The carp protein examined here, a snake toxin/toxin-like domain-containing protein from Cyprinus carpio, presents a mixed surface. Its centre is greasy: Leu55, Phe58, Ala60 and Val87 on the strands, with Leu70, Ala74 and Ile77 on a neighbouring helix. Around that centre lie polar groups, including Gln39, Asp40 and Gln42 on one side and Ser79, Asp81 and Asn85 on another. A binder has to cover the first without stranding the second. The starting minibinder, 63 residues long, approached this surface with two helices joined by a glycine-rich loop. All mutations below are in the binder. Nothing was tested in the laboratory: the structures are predictions, and each effect was called from the interface score of a structure prediction model.

Target sequence: MGTLSNLLFLLLTVHSVNALKCYVCGSATTNQECNKSEQDCQAPLDTCMTTVGTLGGFTAISKTCSNSKLCTSAAAIASVDNNGNGVQVIIK

Starting binder sequence: QQQQQQQQQLRLELEAMLDFAKAFKEEARKRKDDGGGSSRDERRILLMLAALAGIFLEELEDD

Structure prediction before any mutation:
């Protein structure tokens, strides 16, 4: 019984099916521009993080693979003022 | 080997965050002439983006 080999095959199969896919873009001004490239997140990266920067009428968007630790820290840093200027972190 | 794959992806994500901050700074500078934002608001946003890059960098330094 090839238990290790069968387990590895099952893990590879389950990992491929359960792998989180995130859009990844360094900088874009629209989601449409940002949503061009999708990547499988390497474990243990299991969260999609979107960062939105707004200054006056300008908005820029970045999307990355992340994890809950990084997202929690990022959410604590990001803030938007009463004028809508700032950084917003969106976690999926 | 899996650790190396994670570090490589985190390094790419850190570089993307730094590129994002740079692109944001350049675009904000262009729009400043239209009176759309202030230097203080721009600096605050860039400091937040730098802090975000810093948490990714800290994750890379963990063994």
């Amino acid at each position: 019984m090839g238990t290790l080999s069968n387990l590895l095959f099952l893990l590879l199969t389950v990992h491929s099916v359960n792998a989180l896919k995130c859009y990844v873009c360094g900088s874009a001004t629209t989601n449409q521009e940002c949503n061009k490239s999708e990547q499988d997140c390497q474990a243990p990266l299991d969260t999609c993080m979107t960062t939105v920067g707004t200054l006056g009428g300008f908005t820029a968007i970045s999307k990355t693979c992340s994890n809950s630790k990084l997202c929690t820290s990022a959410a604590a840093i990001a803030s938007v003022d009463n004028n809508g200027n700032g950084v917003q972190v969106i976690i999926k | 080997q899996q650790q190396q794959q994670q570090q490589q992806q985190l390094r790419l994500e850190l570089e993307a965050m730094l590129d994002f901050a740079k692109a944001f700074k350049e675009e904000a500078r262009k729009r400043k002439d239209d009176g759309g934002g202030s230097s203080r608001d721009e600096r605050r946003i860039l400091l937040m983006l730098a802090a975000l890059a810093g948490i990714f960098l800290e994750e890379l330094e963990d063994d």

Variant 1: Leu10Ala/Asp41Val

Leu10, on helix 1 of the binder, touched target Leu45. Asp41, at the beginning of helix 2, hydrogen-bonded to target Asn85 but sat close to target Asp81, which carries the same charge. With both mutations, the variant was a poorer predicted binder than the parent sequence, which was retained. Ala10 made no lasting contact with the target. Val41 touched Leu55 and Asn85 without the hydrogen bond, and binder Arg44 lost its salt bridge with Asp81. One likely factor is that alanine was too small to replace the leucine contact.

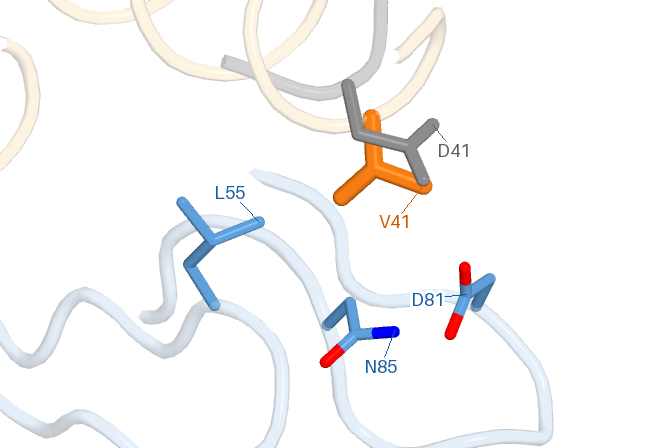
Close-up of Asp41Val with target residues Leu55, Asp81 and Asn85; the old side chain is gray, the new one orange and the target blue. Here and below, any dashes link polar atoms that lie close in one sampled model; the discussion ignores those that don't recur across predictions.

Variant 2: Glu13Gly/Ile55Leu

Glu13 on helix 1 lay against target Thr64, and Ile55 on helix 2 covered target Leu70, Ser73 and Ala74. The predicted effect of the pair was positive, and this variant became the parent sequence. Gly13 only grazed Thr64, whereas Leu55 kept all three contacts of the isoleucine and added Ile77. The extra nonpolar contact may have helped, though the two mutations were not separated.

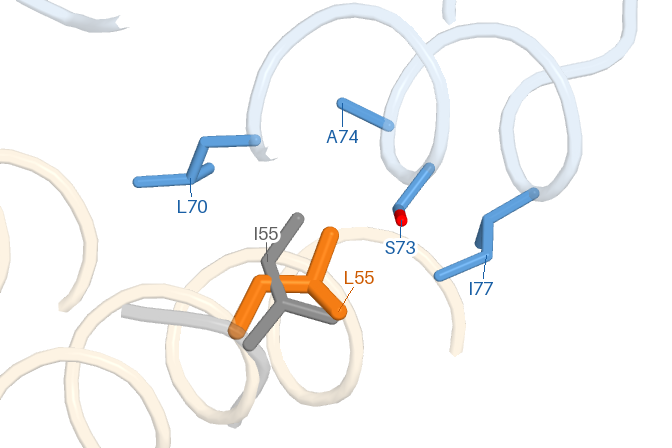
Close-up of Ile55Leu with target residues Leu70, Ser73, Ala74 and Ile77.

Variant 3: Ala16Pro/Arg31Glu

Ala16, in the middle of helix 1, made slight contact with target Gly26 and Ser62. Arg31, near the end of that helix, lay over target Phe58. By the score, the variant was inferior to the parent sequence, which stayed in place. Pro16 sat against Gly26, but Glu31 merely skimmed Leu55 and no longer covered Phe58. Reversing the charge at position 31, with the loss of that contact, may have contributed.

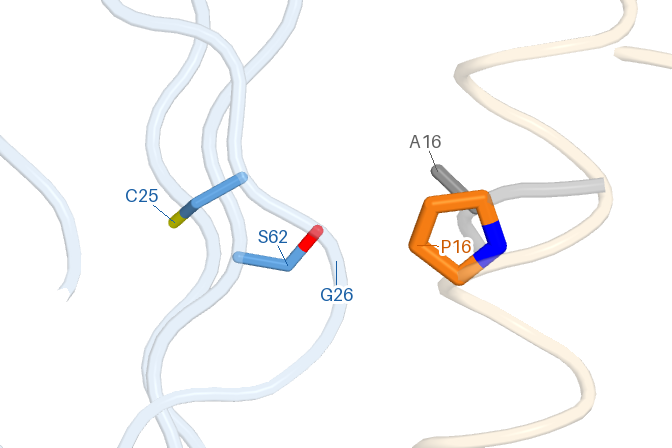
Close-up of Ala16Pro with target residues Cys25, Gly26 and Ser62.

Variant 4: Phe24Ser/Glu42Val

Phe24 of helix 1 filled a hydrophobic area formed by target Gly53, Thr54, Leu55, Phe58 and Ala60. Glu42 on helix 2 sat at the margin of Leu55. The double mutant was a poorer predicted binder, and the parent sequence was kept. Val42 gained a fuller contact with Leu55, but Ser24 held on to none of the phenylalanine's contacts. Serine is probably too small and too polar for this greasy area.

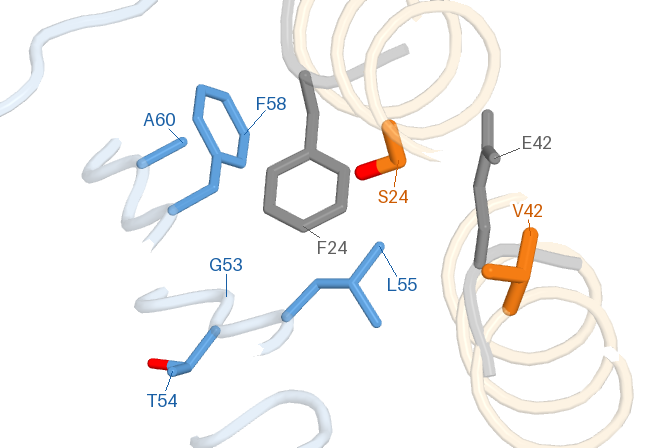
Close-up of Phe24Ser and Glu42Val with target residues Gly53, Thr54, Leu55, Phe58 and Ala60.

Variant 5: Gln6Leu/Phe24Leu

Gln6, near the start of helix 1, touched target Pro44 and Leu45; Phe24 occupied the same hydrophobic area as before. The score barely distinguished this variant from the parent sequence, which was not replaced. Leu6 preserved both contacts, while Leu24 kept Gly53, Phe58 and Ala60 but gave up Thr54 and Leu55. Leucine is smaller than phenylalanine but still nonpolar, which may be why the change was tolerated.

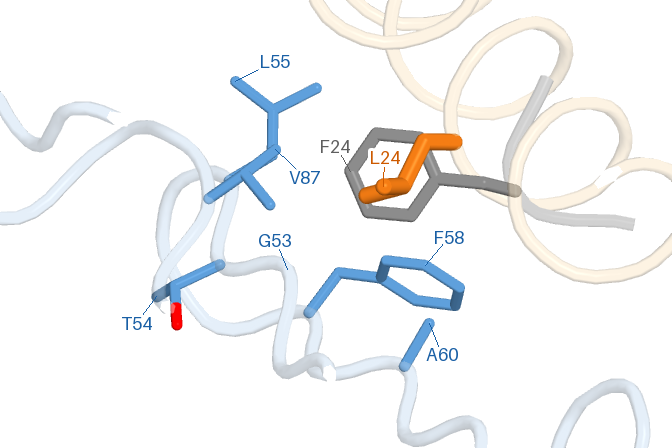
Close-up of Phe24Leu with target residues Gly53, Thr54, Leu55, Phe58, Ala60 and Val87.

Variant 6: Asp41Phe/Phe56Leu

Asp41 again supplied the hydrogen bond to target Asn85, near Asp81. Phe56, toward the end of helix 2, covered target Met49, Thr64 and Leu70. The predicted effect was negative, and the parent sequence remained. Phe41 touched Leu55, Asp81 and Asn85 but made no hydrogen bond, and Leu56 reached only Leu70. The smaller side chain at position 56 plausibly left part of the surface uncovered, although either mutation could be responsible.

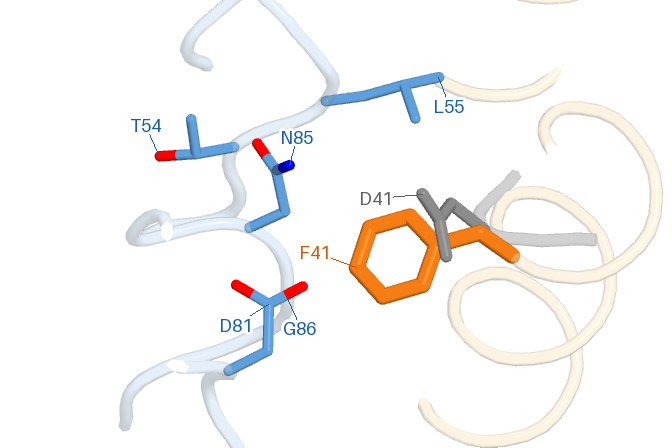
Close-up of Asp41Phe with target residues Thr54, Leu55, Asp81, Asn85 and Gly86.

Variant 7: Phe20His/Phe24Met/Glu59His

Phe20, on helix 1, lay across target Ser27, Thr51, Ala60, Ile61 and Ser62, beside the area filled by Phe24. Glu59 on helix 2 hydrogen-bonded to target Asn67 and formed a salt bridge with Lys69. This triple mutant was far inferior by the score, so the parent sequence stood. The model could not place the binder reliably, and the new side chains have no contacts worth interpreting. Putting a more polar histidine at position 20 may have been harmful, but the three mutations cannot be told apart.

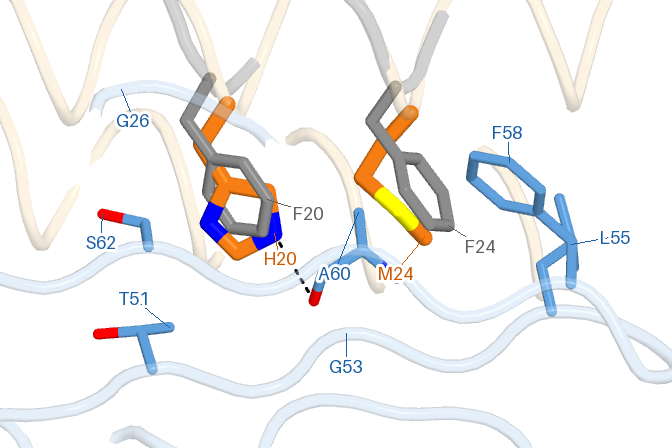
Close-up of Phe20His and Phe24Met with target residues Gly26, Thr51, Gly53, Leu55, Phe58, Ala60 and Ser62.

Variant 8: Ala16Trp/Arg44Thr/Leu52Phe

Ala16 had its slight contact with target Gly26 and Ser62. On helix 2, Arg44 hydrogen-bonded to target Ser79, and Leu52 touched Ala74 and Ile77. The variant and the parent sequence were about equal as predicted binders, and the parent was retained. Trp16 spread over Val24, Cys25, Gly26 and Thr64, and Phe52 reached Met49, Thr51, Ala78, Val87 and Val89 besides its former partners. Thr44 lost contact altogether. The larger aromatic surfaces may have offset the missing arginine.

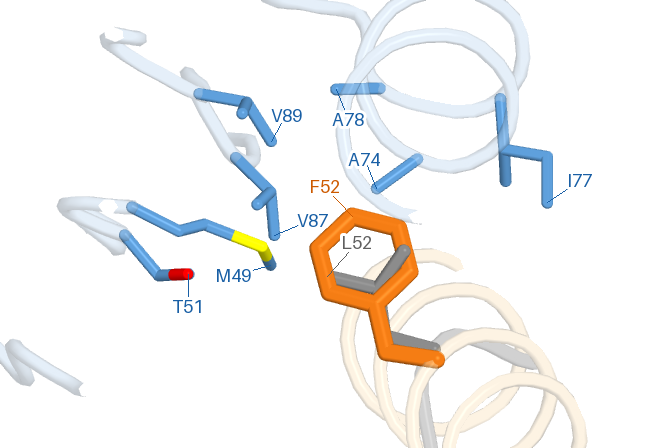
Close-up of Leu52Phe with target residues Met49, Thr51, Ala74, Ile77, Ala78, Val87 and Val89.

Variant 9: Phe24Met/Leu55Val

Here Phe24, on its hydrophobic area, was changed together with Leu55, which touched target Leu70, Ser73, Ala74 and Ile77. No clear change in predicted binding followed, and the parent sequence was kept. Met24 lost only Thr54. Val55, being shorter, kept Leu70 and Ser73 but not Ala74 or Ile77. Both replacements were still nonpolar, which probably limited the damage.

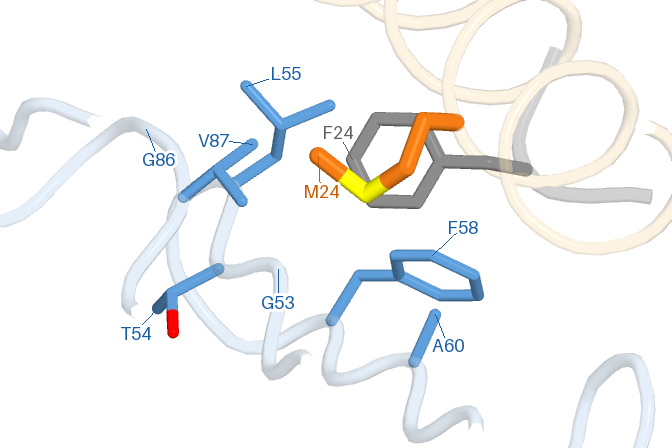
Close-up of Phe24Met with target residues Gly53, Thr54, Leu55, Phe58, Ala60, Gly86 and Val87.

Variant 10: Arg31Tyr/Leu49Arg

Arg31 covered target Phe58 from helix 1, and Leu49 on helix 2 met target Val87. The variant was a far poorer predicted binder, leaving the parent sequence unchanged. Tyr31 moved to Leu55, while Arg49 lost Val87 and only brushed Thr51 and Ser62. A charged side chain is likely to be costly where leucine had met a valine, but the effect of Arg31Tyr was not isolated.

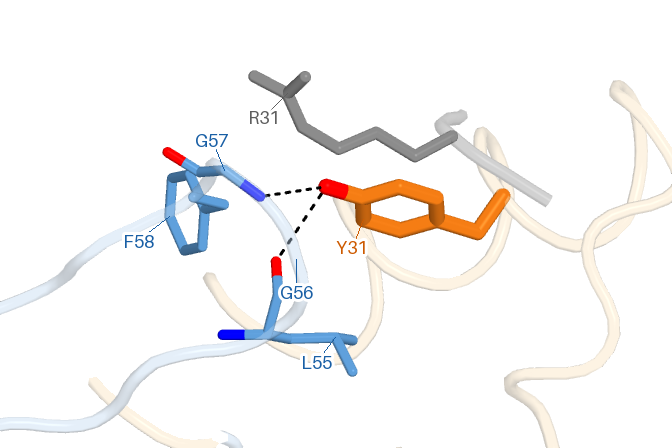
Close-up of Arg31Tyr, with the old binder laid onto the new pose, and target residues Leu55, Gly56, Gly57 and Phe58.

Variant 11: Gln5Met/Leu49Tyr

Gln5, in the N-terminal glutamine stretch, touched target Gln42; Leu49 again lay on Val87. By the score this variant was inferior, and the parent sequence held. Met5 still touched Gln42, and Tyr49 kept Val87 while adding Thr51. Elsewhere, binder Leu55 lost Leu70. The contacts at the mutated positions do not explain the poorer result.

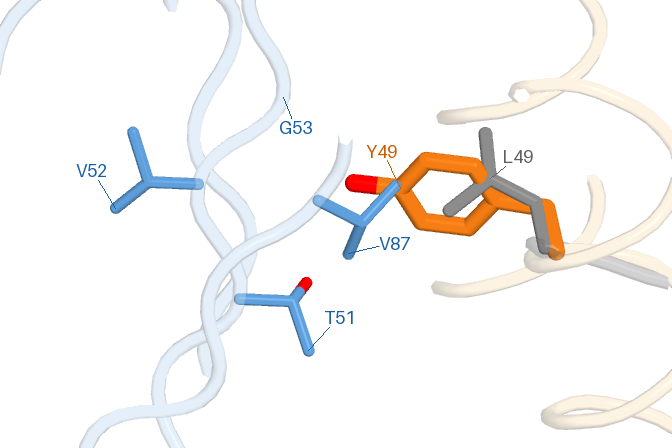
Close-up of Leu49Tyr with target residues Thr51, Val52, Gly53 and Val87.

Variant 12: Met17His/Phe20Leu/Leu52Ile

Met17 on helix 1 grazed target Met49 and Thr51. Phe20 covered Ser27, Thr51, Ala60, Ile61 and Ser62, and Leu52 touched Ala74 and Ile77. The triple mutant was a better predicted binder and replaced the parent sequence. His17 hydrogen-bonded to Thr51, Leu20 kept Thr51, Ala60 and Ile61, and Ile52 matched the contacts of the leucine. The new polar interaction of His17 may have contributed, but credit cannot be divided among the three.

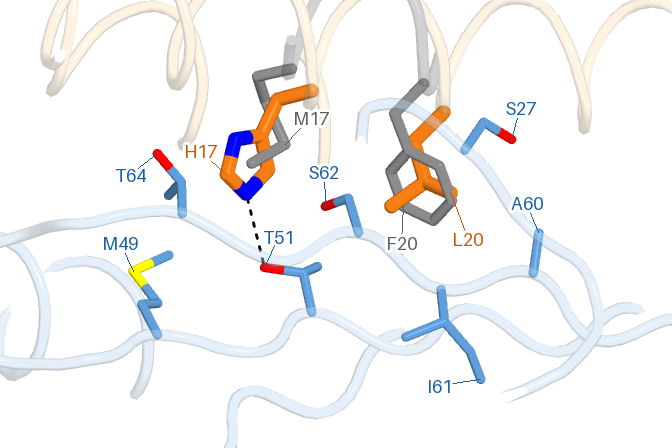
Close-up of Phe20Leu and Met17His with target residues Ser27, Met49, Thr51, Ala60, Ile61, Ser62 and Thr64.

Variant 13: Leu12Gln/Asp41Ser/Ile45Val

Leu12 on helix 1 skimmed target Val24, Gln39 and Thr64. Asp41 still bonded to Asn85 near Asp81, and Ile45 on helix 2 covered Leu55, Gly86 and Val87. The predicted binding was essentially unchanged, and the parent sequence stayed. Gln12 gained a hydrogen bond to Gln39, and Ser41 preserved the one to Asn85. Val45, however, retained only Gly86. The added polar contact may have balanced the smaller nonpolar one.

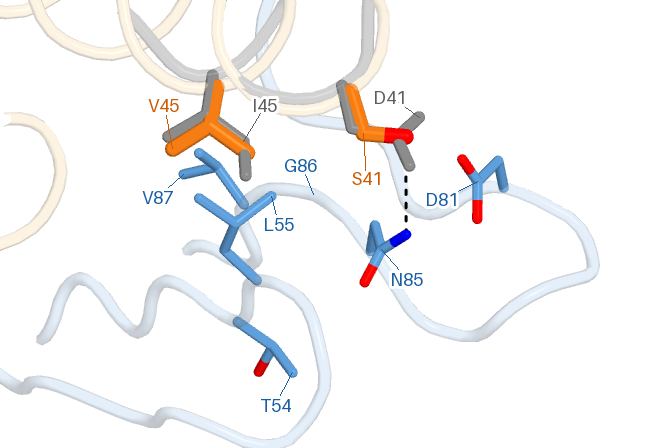
Close-up of Ile45Val and Asp41Ser with target residues Thr54, Leu55, Asp81, Asn85, Gly86 and Val87.

Variant 14: Gln2Pro/Gln6Val

Gln2, near the N-terminus, had no lasting contact with the target, while Gln6 touched Pro44 and Leu45. This variant was superior by the score and became the parent sequence. Pro2 came just within reach of Gln42, and Val6 added Gln42 to the two earlier contacts. A nonpolar side chain plausibly suits Pro44 and Leu45, although Gln6Leu, tested with Phe24Leu, had brought no clear gain.

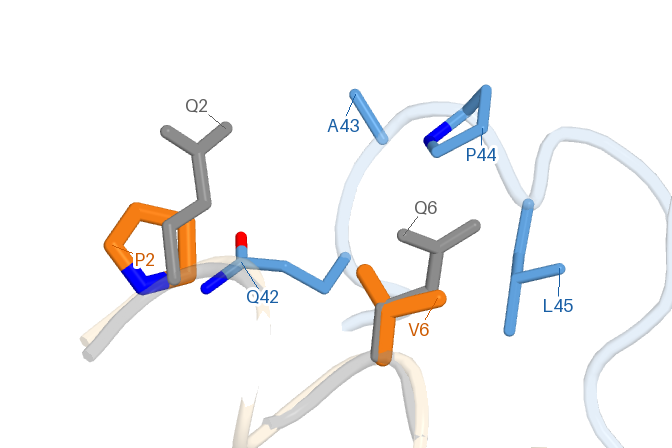
Close-up of Gln6Val and Gln2Pro with target residues Gln42, Ala43, Pro44 and Leu45.

Variant 15: Ser39Glu/Met48Asp

Ser39, at the start of helix 2, did not contact the target. Met48, farther along, lay on Ile77, Ala78, Gly86 and Val87. The score showed no meaningful difference, and the parent sequence was retained. Glu39 remained free of the target, while Asp48 kept Ile77 and Val87 but lost the other two. Why a charged residue was tolerated in this largely nonpolar place is not explained by the contacts.

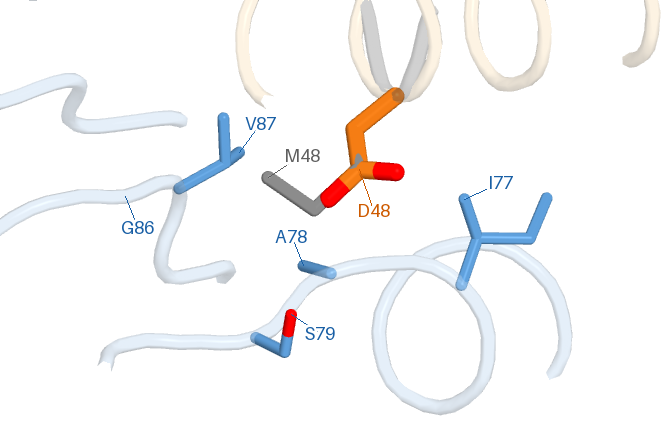
Close-up of Met48Asp with target residues Ile77, Ala78, Ser79, Gly86 and Val87.

Variant 16: Asp41Ser/Ala51Gly

Asp41 kept its bond to Asn85 and its position near Asp81; Ala51, on helix 2, touched Ile77. The variant was on a par with the parent sequence as a predicted binder, and the parent was not replaced. Ser41 touched Asn85 without a hydrogen bond, Gly51 scarcely met Ile77, and Arg44 lost its hydrogen bonds to the backbone of Ser79 and Asn85. Relief of the like charges at Asp41 and Asp81 may have offset these losses.

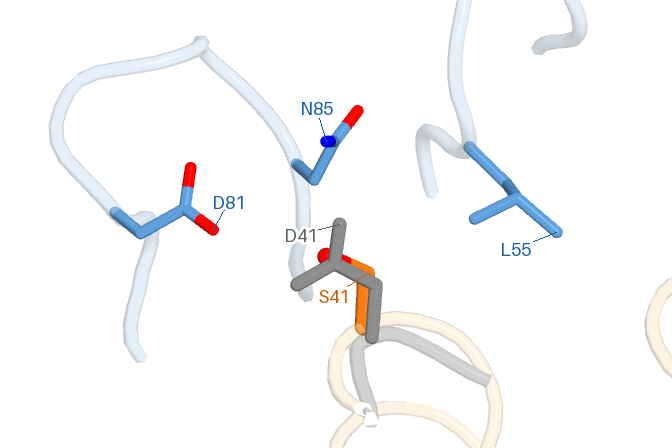
Close-up of Asp41Ser with target residues Leu55, Asp81 and Asn85.

The overall best design was therefore the Gln2Pro/Gln6Val variant, which also carried Glu13Gly, Met17His, Phe20Leu, Leu52Ile and Ile55Leu. It was a far better predicted binder than the starting sequence.

Final binder sequence: QPQQQVQQQLRLGLEAHLDLAKAFKEEARKRKDDGGGSSRDERRILLMLAAIAGLFLEELEDD

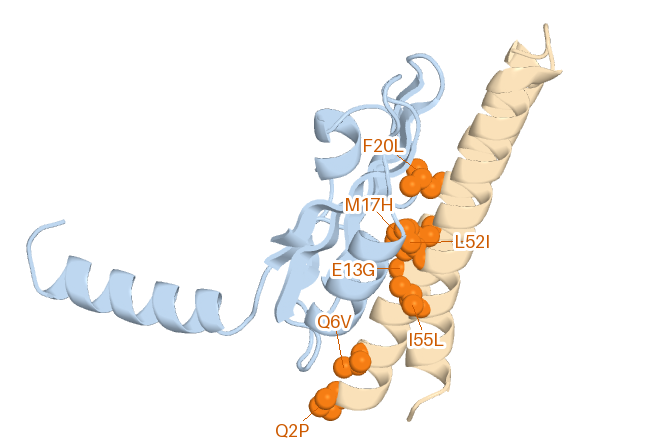
The whole final complex, with the target pale blue, the binder pale orange and the side chains that differ from the start shown as orange spheres.

What this target wants from a binder

The predictions favored a nonpolar core on both helices. At position 24, phenylalanine, leucine and methionine could all serve against target Phe58 and Ala60, whereas serine appeared in a poorer variant. Position 20 accepted leucine in a better variant; histidine there belonged to one that failed badly. On helix 2, leucine at 49 was the safest choice against Val87, since arginine and tyrosine both came with losses. Positions 52 and 55 favored medium-sized nonpolar side chains facing Ala74 and Ile77, and Phe56 was best left alone.

The rim called for more selective polarity. His17 was linked to a better score and a hydrogen bond to Thr51. Asp41 could become serine without clear cost, but valine and phenylalanine there accompanied poorer predictions. Arg31, which hydrogen-bonded to the backbone of Leu55 and Gly56 in the final model, was better kept than changed to glutamate or tyrosine. Near the N-terminus, valine at position 6 suited Pro44 and Leu45.

The changes to avoid were polar replacements at positions 20 and 24, charge at position 49 and, more tentatively, proline within helix 1, which is generally a poor helix former. Met48Asp warns against making this a blanket rule. Because every variant combined mutations, these remain preferences of the predictions, not proven effects of single residues.